User: A tryptophan sits among phenylalanines and tyrosines on a greasy, helical stretch of this target, a peptidase S24/S26A/S26B/S26C domain-containing protein from Faecalibacterium prausnitzii. An 82-residue minibinder is modelled against it.

The target: MPEDYGHLAEELRAGRPVATPTRGSSMEPLLYEGKTVAVVVPLSGPLRRGDVALYRRDSGLFVLHRVVSVRGGGYLLRGDNCYYQEQVRPGQMLGVLAEVVRNGKTIRVTDVRYRCYTAFWLANYPVRAFFHRFPLKKWPYYFAHLPTLLHKKFTQHRNHS

The starting binder: SERLREIFERALEVIIDIMRGGDKEDHIERLAELKEELEEVLAETDDRLEAKLARSLISSAEYVIEALAKEVDAENRASGRH

Backbone model:
Amino acid sequence: MPEDYGHLAEELRAGRPVATPTRGSSMEPLLYEGKTVAVVVPLSGPLRRGDVALYRRDSGLFVLHRVVSVRGGGYLLRGDNCYYQEQVRPGQMLGVLAEVVRNGKTIRVTDVRYRCYTAFWLANYPVRAFFHRFPLKKWPYYFAHLPTLLHKKFTQHRNHS
Amino acid sequence: SERLREIFERALEVIIDIMRGGDKEDHIERLAELKEELEEVLAETDDRLEAKLARSLISSAEYVIEALAKEVDAENRASGRH
């Protein structure tokens, strides 16, 4: 079951879109493992804040995360379900998310609904980080353990830790 | 800040539902209700951090409400509805 992501890079370099099944939980609640397919297209220019980029880490790992800042000729990337950022060079970029397919329906990154999600998600990171780092006495980190968190309920119900 | 966390969780539900579809006017109404609750938190709190987080959520909700309302208005003009 090893994945061969090398062909994704070749297809994108050749100017062709690729569709890849979602793996992991780092882009929840946008992408869910086993439920969503990401459609990635070749780059047509510099990436912007809010774009979701496919890139290769120096380790060789392929990652699909959101651009949260563009600075100094590089990018800061963060998964929608993550609380850490990663510096990525332009030369590591392979493509940009264009569509998400779920339950036979296509969500395009140009849709107003997707743009609303993206804008809210970027703006609310301080709130999300606060509740992740500074748990209340009655509700510390237990949203990550309990199926009472909305996105955890939808994504972690079957992956109960 | 238990009330702020509860409001935030409900806001996340709305945002996720928006991305999944459904009636834009219903989503606007749900966000407007949450915005009113956030304004109550802001008016009652003397905690600077709680106030900052509430303002951030209010601004985010306003942006989404405005974006959806513009789309509804555009759809109504194209269809001849009001």

Reply: That tryptophan is the target's W121, and the binder faces its helix with helices 1 and 3. All structures and outcomes here are computed, not measured. Each step is compared with the best design so far. Edited positions belong to the binder, and the residues they touch belong to the target.

User: The first step puts L to M at position 4 and E to M at position 9, both in helix 1. L4 touches F131, while E9 has no steady partner. Upgrade or downgrade for predicted binding?

Reply: A large downgrade. M9 reaches W139, F143 and L146, but M4 leaves F131, and the binder's I18 and M19 lose contacts. The new greasy patch may draw helix 1 out of place.

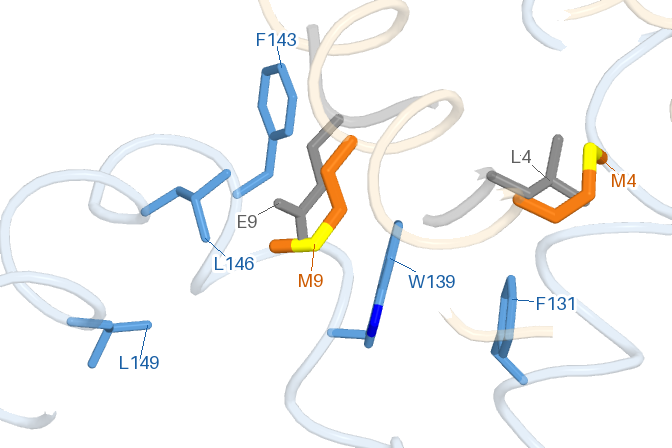
L to M at position 4 and E to M at position 9 near F131, W139 and F143, with old side chains gray, new ones orange and target residues blue. Each close-up shows one of several predicted models, with close polar atoms joined by dashes; a bond that most other predictions lack is treated as absent in the text.

User: Take L to R at position 12, G to A at position 22 and A to V at position 67. L12 rests on W121, the loop backbone at G22 hydrogen-bonds to R113, and A67 grazes V112 and C116. What verdict?

Reply: Unfavourable; predicted binding goes down. R12 keeps W121 and V67 meets V112 and C116 more fully, but the backbone bonds from binder positions 18 and 22 to R113 disappear. The loop may need glycine's flexibility, though a charge beside W121 could also hurt.

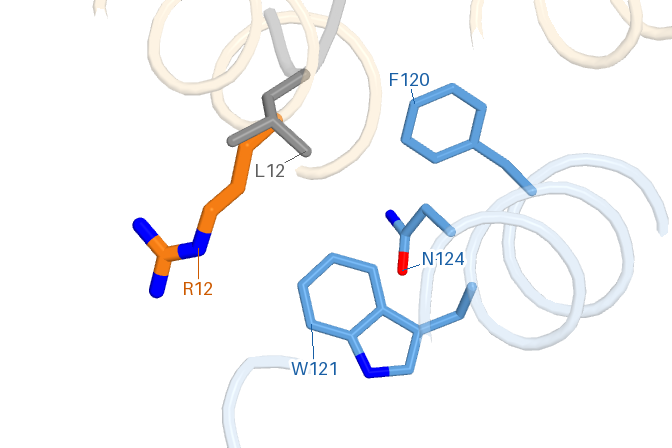
L to R at position 12, beside F120, W121 and N124.

User: Try R to K at position 5 and K to R at position 24, in helix 2. R5 touches F131 and L136; K24 lies against the like-charged R113. Is complex formation favoured or disfavoured?

Reply: Neither, in the prediction. K5 keeps only F131, and R24 still meets R113. Both edits preserve charge, which may explain the tolerance, even though the binder's I18 loses its bond to R113.

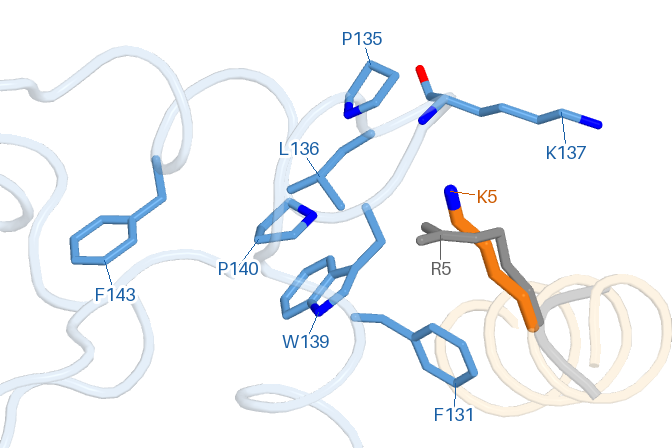
R to K at position 5, near F131 and L136.

User: Consider G to N at position 21 and L to S at position 49, in helix 3. G21's backbone bonds to R113, and L49 covers F130. What happens to the complex's strength?

Reply: It is predicted to weaken. N21 still hydrogen-bonds to R113, but S49 leaves F130, and the binder's M19 leaves L30. Serine is probably too small and polar to cover the ring, though the loop edit may share the cost.

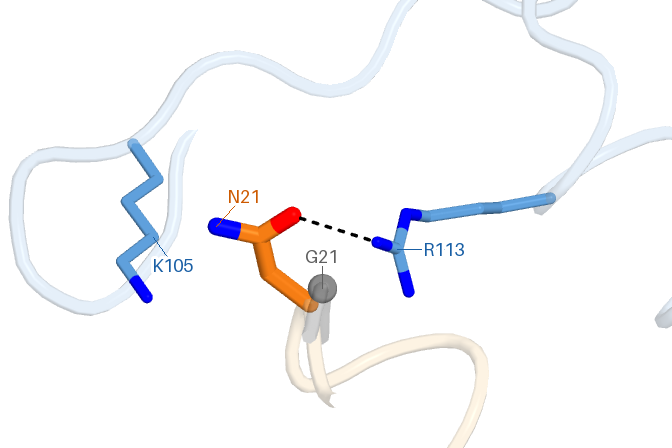
G to N at position 21, near K105 and R113.

User: Now F to M at position 8 and G to S at position 21. F8 nestles among V127, R128 and F131, and G21 bonds to R113. Upgrade or downgrade?

Reply: A large predicted downgrade. M8 keeps V127 and R128 but misses F131, while S21 merely brushes K105 and R113. Losing both an aromatic pairing and a backbone bond plausibly loosens helix 1 at each end.

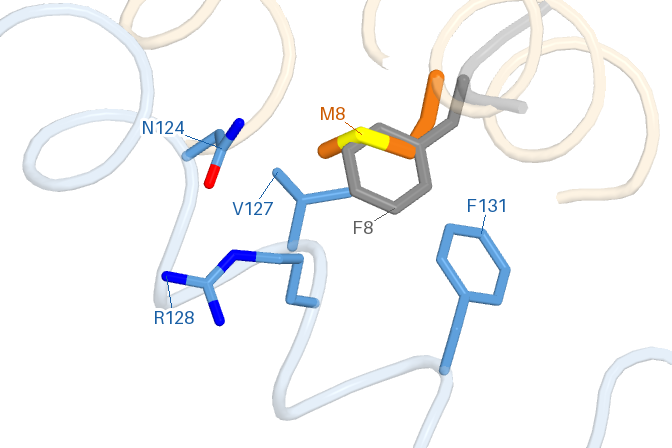
F to M at position 8, among V127, R128 and F131.

User: What verdict on E to I at position 13, R to Y at position 20 and L to Y at position 68? E13 has no steady contact, R20 sits near the positive R102, and L68 touches C116.

Reply: Strongly unfavourable; predicted binding falls. I13 finds no partner. Y20 bonds to L30's backbone and to K105, and touches R102 and I107; Y68 meets V112, R113 and C116. But the binder shifts, and its I18, G21 and G22 all lose their bonds to R113, perhaps pushed away by the bulky rings.

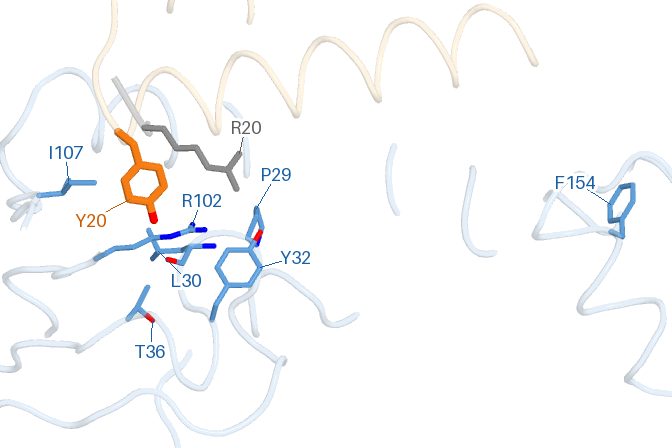
R to Y at position 20, near L30, R102 and I107.

User: Take M to Y at position 19 and E to F at position 71. M19 touches L30 and Y117, and E71 touches V112. Is the complex favoured or disfavoured?

Reply: Neither; predicted formation is essentially unaffected. Y19 keeps both partners, adds I107 and Y114, and bonds to L30's backbone, while F71 stays on V112. There seems to be room for rings, but the added contacts don't explain the flat result.

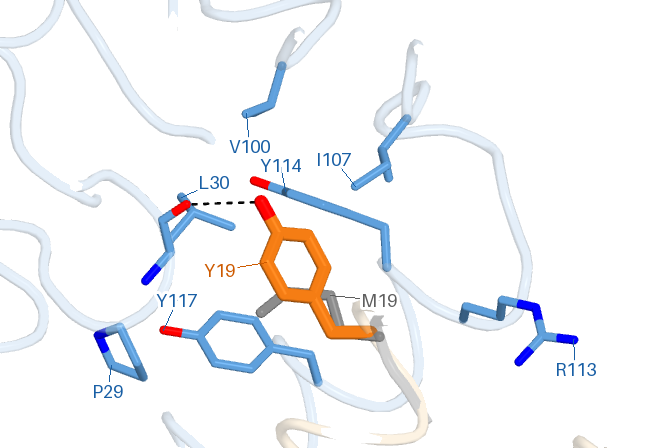
M to Y at position 19, among L30, I107, Y114 and Y117.

User: What do I to W at position 15 and G to Q at position 21 do to the complex's strength? I15 lies against Y117 and F120; G21 bonds to R113.

Reply: They weaken it greatly in the prediction, which finds no reliable placement for the binder. With no contacts to trust, I can only infer that tryptophan overfills the space or glutamine disturbs the loop.

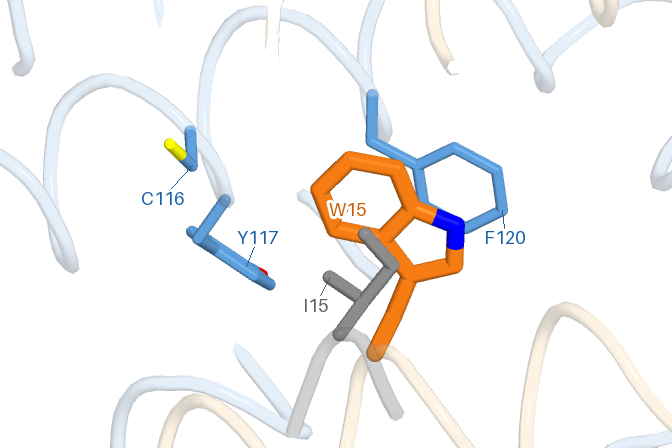
I to W at position 15, with C116, Y117 and F120.

User: Try R to W at position 5 and R to E at position 20. R5 touches F131 and L136, and R20 faces R102. Upgrade or downgrade?

Reply: Neither; a predicted sideways move. E20 forms a salt bridge with R102 and hydrogen bonds with N103 and K105. W5 touches F131, but the binder's L4 and F8 lose it. Gain and loss may cancel, or both may matter little.

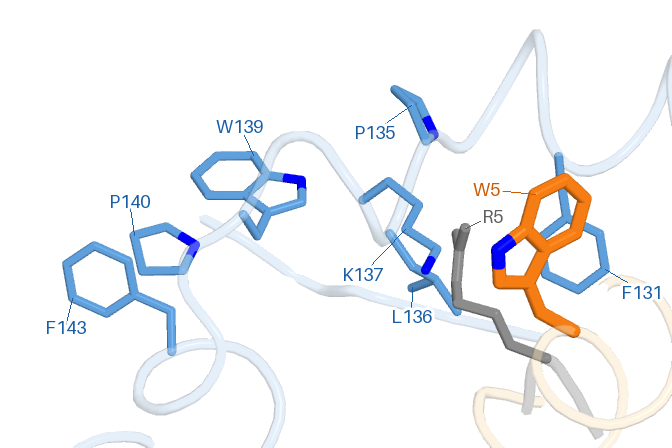
R to W at position 5, near F131 and L136.

User: What verdict on L to F at position 53 and S to G at position 60, both in helix 3? L53 touches V127 and F130, and S60 touches F120.

Reply: Favourable; predicted binding goes up, making this the best design so far. F53 keeps both partners and adds P126, while G60 hardly reaches F120. The broader ring on a nonpolar patch is the likelier cause, though neither edit appears alone.

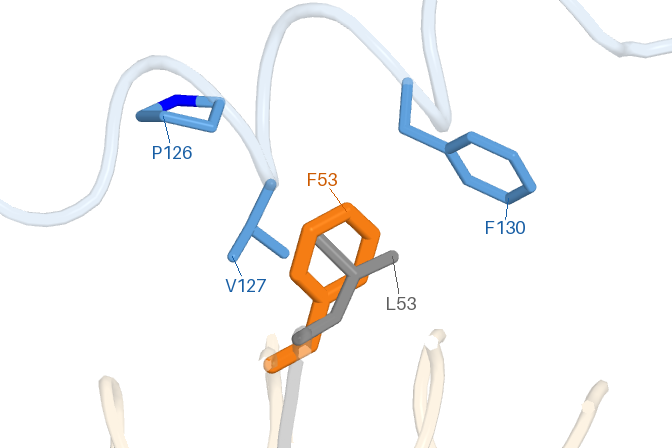
L to F at position 53, against P126, V127 and F130.

User: On that design, take L to Q at position 12, I to V at position 15 and G to S at position 60. L12 now touches F120, W121 and R128, I15 touches Y117 and F120, and G60 skims F120. Is the complex favoured or disfavoured?

Reply: Favoured, in the prediction, and these edits carry forward. Q12 lies along F120 and W121, V15 adds W121, and the restored S60 meets F120 and hydrogen-bonds to N124. The binder's F8 and A11 also reach F120. Smaller valine may let helix 1 settle closer, but the credit can't be divided.

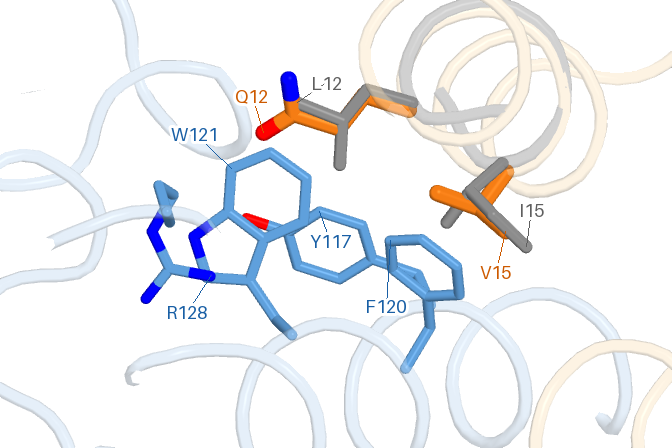
L to Q at position 12 and I to V at position 15, beside Y117, F120 and W121.

User: Consider R to V at position 20 and L to M at position 57. R20 now touches R102 and bonds to P29's backbone; L57 touches F120 and N124. What happens to the complex's strength?

Reply: Nothing notable is predicted, so neither edit stays. V20 touches R102 without the repulsion or the P29 bond, and M57 trades its packing for a backbone bond to N124. As with glutamate earlier, removing the like charge brings no evident gain.

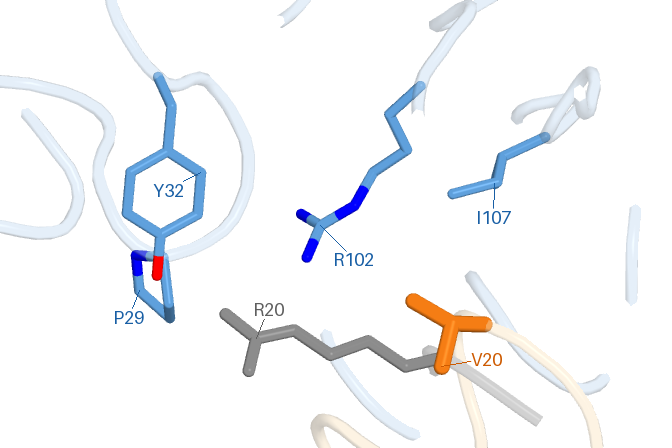
R to V at position 20, near P29 and R102.

User: Now R to M at position 5, V to W at position 15 and L to T at position 57. R5 touches F131 and L136, V15 touches Y117, F120 and W121, and L57 touches F120 and N124. Upgrade or downgrade?

Reply: A large predicted downgrade, with the binder docking differently. M5 moves to K138 and W139, W15 moves to C116, A119 and F120, and T57 just grazes A123. Both designs with tryptophan at position 15 fare badly, suggesting it is too big, though each carries other edits.

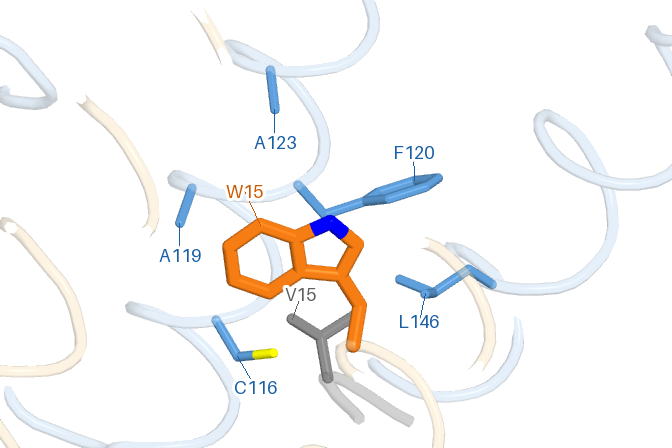
V to W at position 15 near C116, A119 and F120, with the old binder laid onto the new pose.

User: What verdict on E to K at position 2, A to V at position 11 and I to V at position 16? E2 brushes L136, A11 touches F120, and I16 touches P29 and W121.

Reply: Neutral; predicted binding is flat. K2 and V11 keep the same partners, and V16 adds Y117 while the binder's V15 loses W121. These modest changes seem only to redistribute the packing.

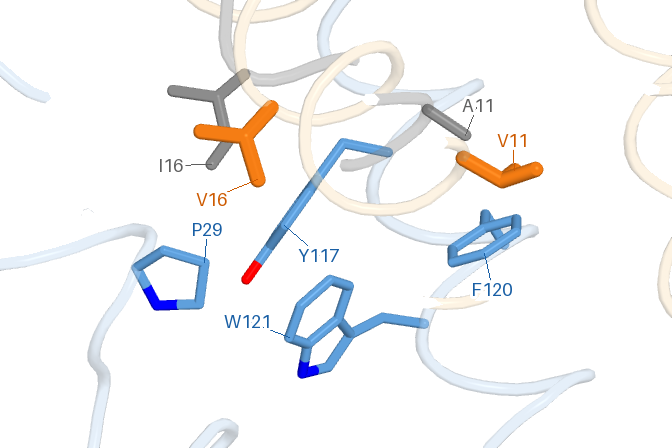
A to V at position 11 and I to V at position 16, near P29, Y117, F120 and W121.

User: Take L to M at position 49, L to F at position 57 and S to N at position 60. L49 covers F130, while L57 and S60 both meet F120 and N124, the serine with a hydrogen bond. Is the complex favoured or disfavoured?

Reply: Disfavoured, in the prediction. M49 leaves F130, F57 moves to V127, and N60 only skims F120 and A123. The binder's S56 and position 60 both stop bonding to N124, and its F53 loses P126. The larger side chains probably lever helix 3 away.

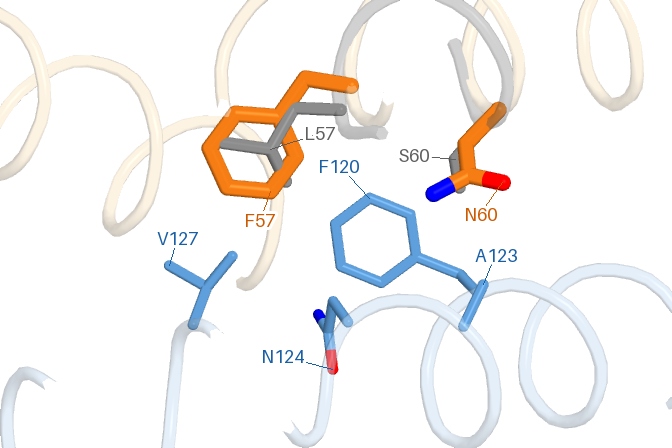
L to F at position 57 and S to N at position 60, near F120, N124 and V127.

User: Which design is best overall, and what does this target want?

Reply: The best carries L to Q at position 12, I to V at position 15 and L to F at position 53. It has a confidently modelled interface and is predicted to bind far better than the start.

Its sequence: SERLREIFERAQEVVIDIMRGGDKEDHIERLAELKEELEEVLAETDDRLEAKFARSLISSAEYVIEALAKEVDAENRASGRH

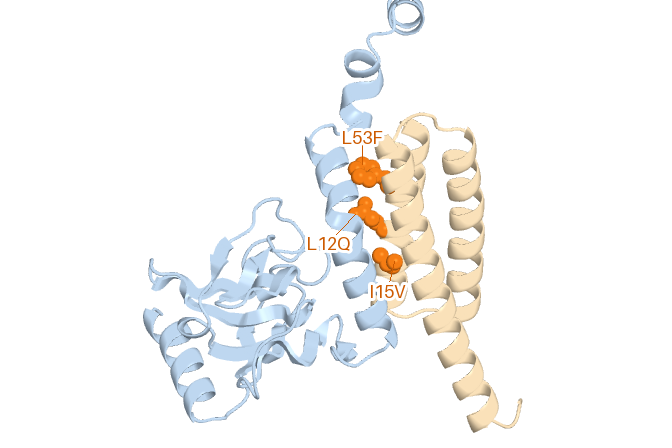
The whole final complex, target pale blue and binder pale orange, with side chains that differ from the start as orange spheres.

Because the edits come in groups, each preference is an inference. The predictions favor close nonpolar cover of the target's helix: binder L4 and F8 at F131, L49 and F53 at F130, and a compact V15 at Y117, F120 and W121, with neutral Q12 alongside. They favor small serines at binder positions 56 and 60 to bond with N124, leucine or methionine at 57, and glycines at 21 and 22 presenting backbone to R113.

Binder positions 5, 19, 20 and 71 tolerate some variety without predicted gain. The designs that fare poorly suggest avoiding tryptophan at 15, replacement of the loop glycines, extra bulk at 57 and 60, and new contacts that displace the binder from those it already has.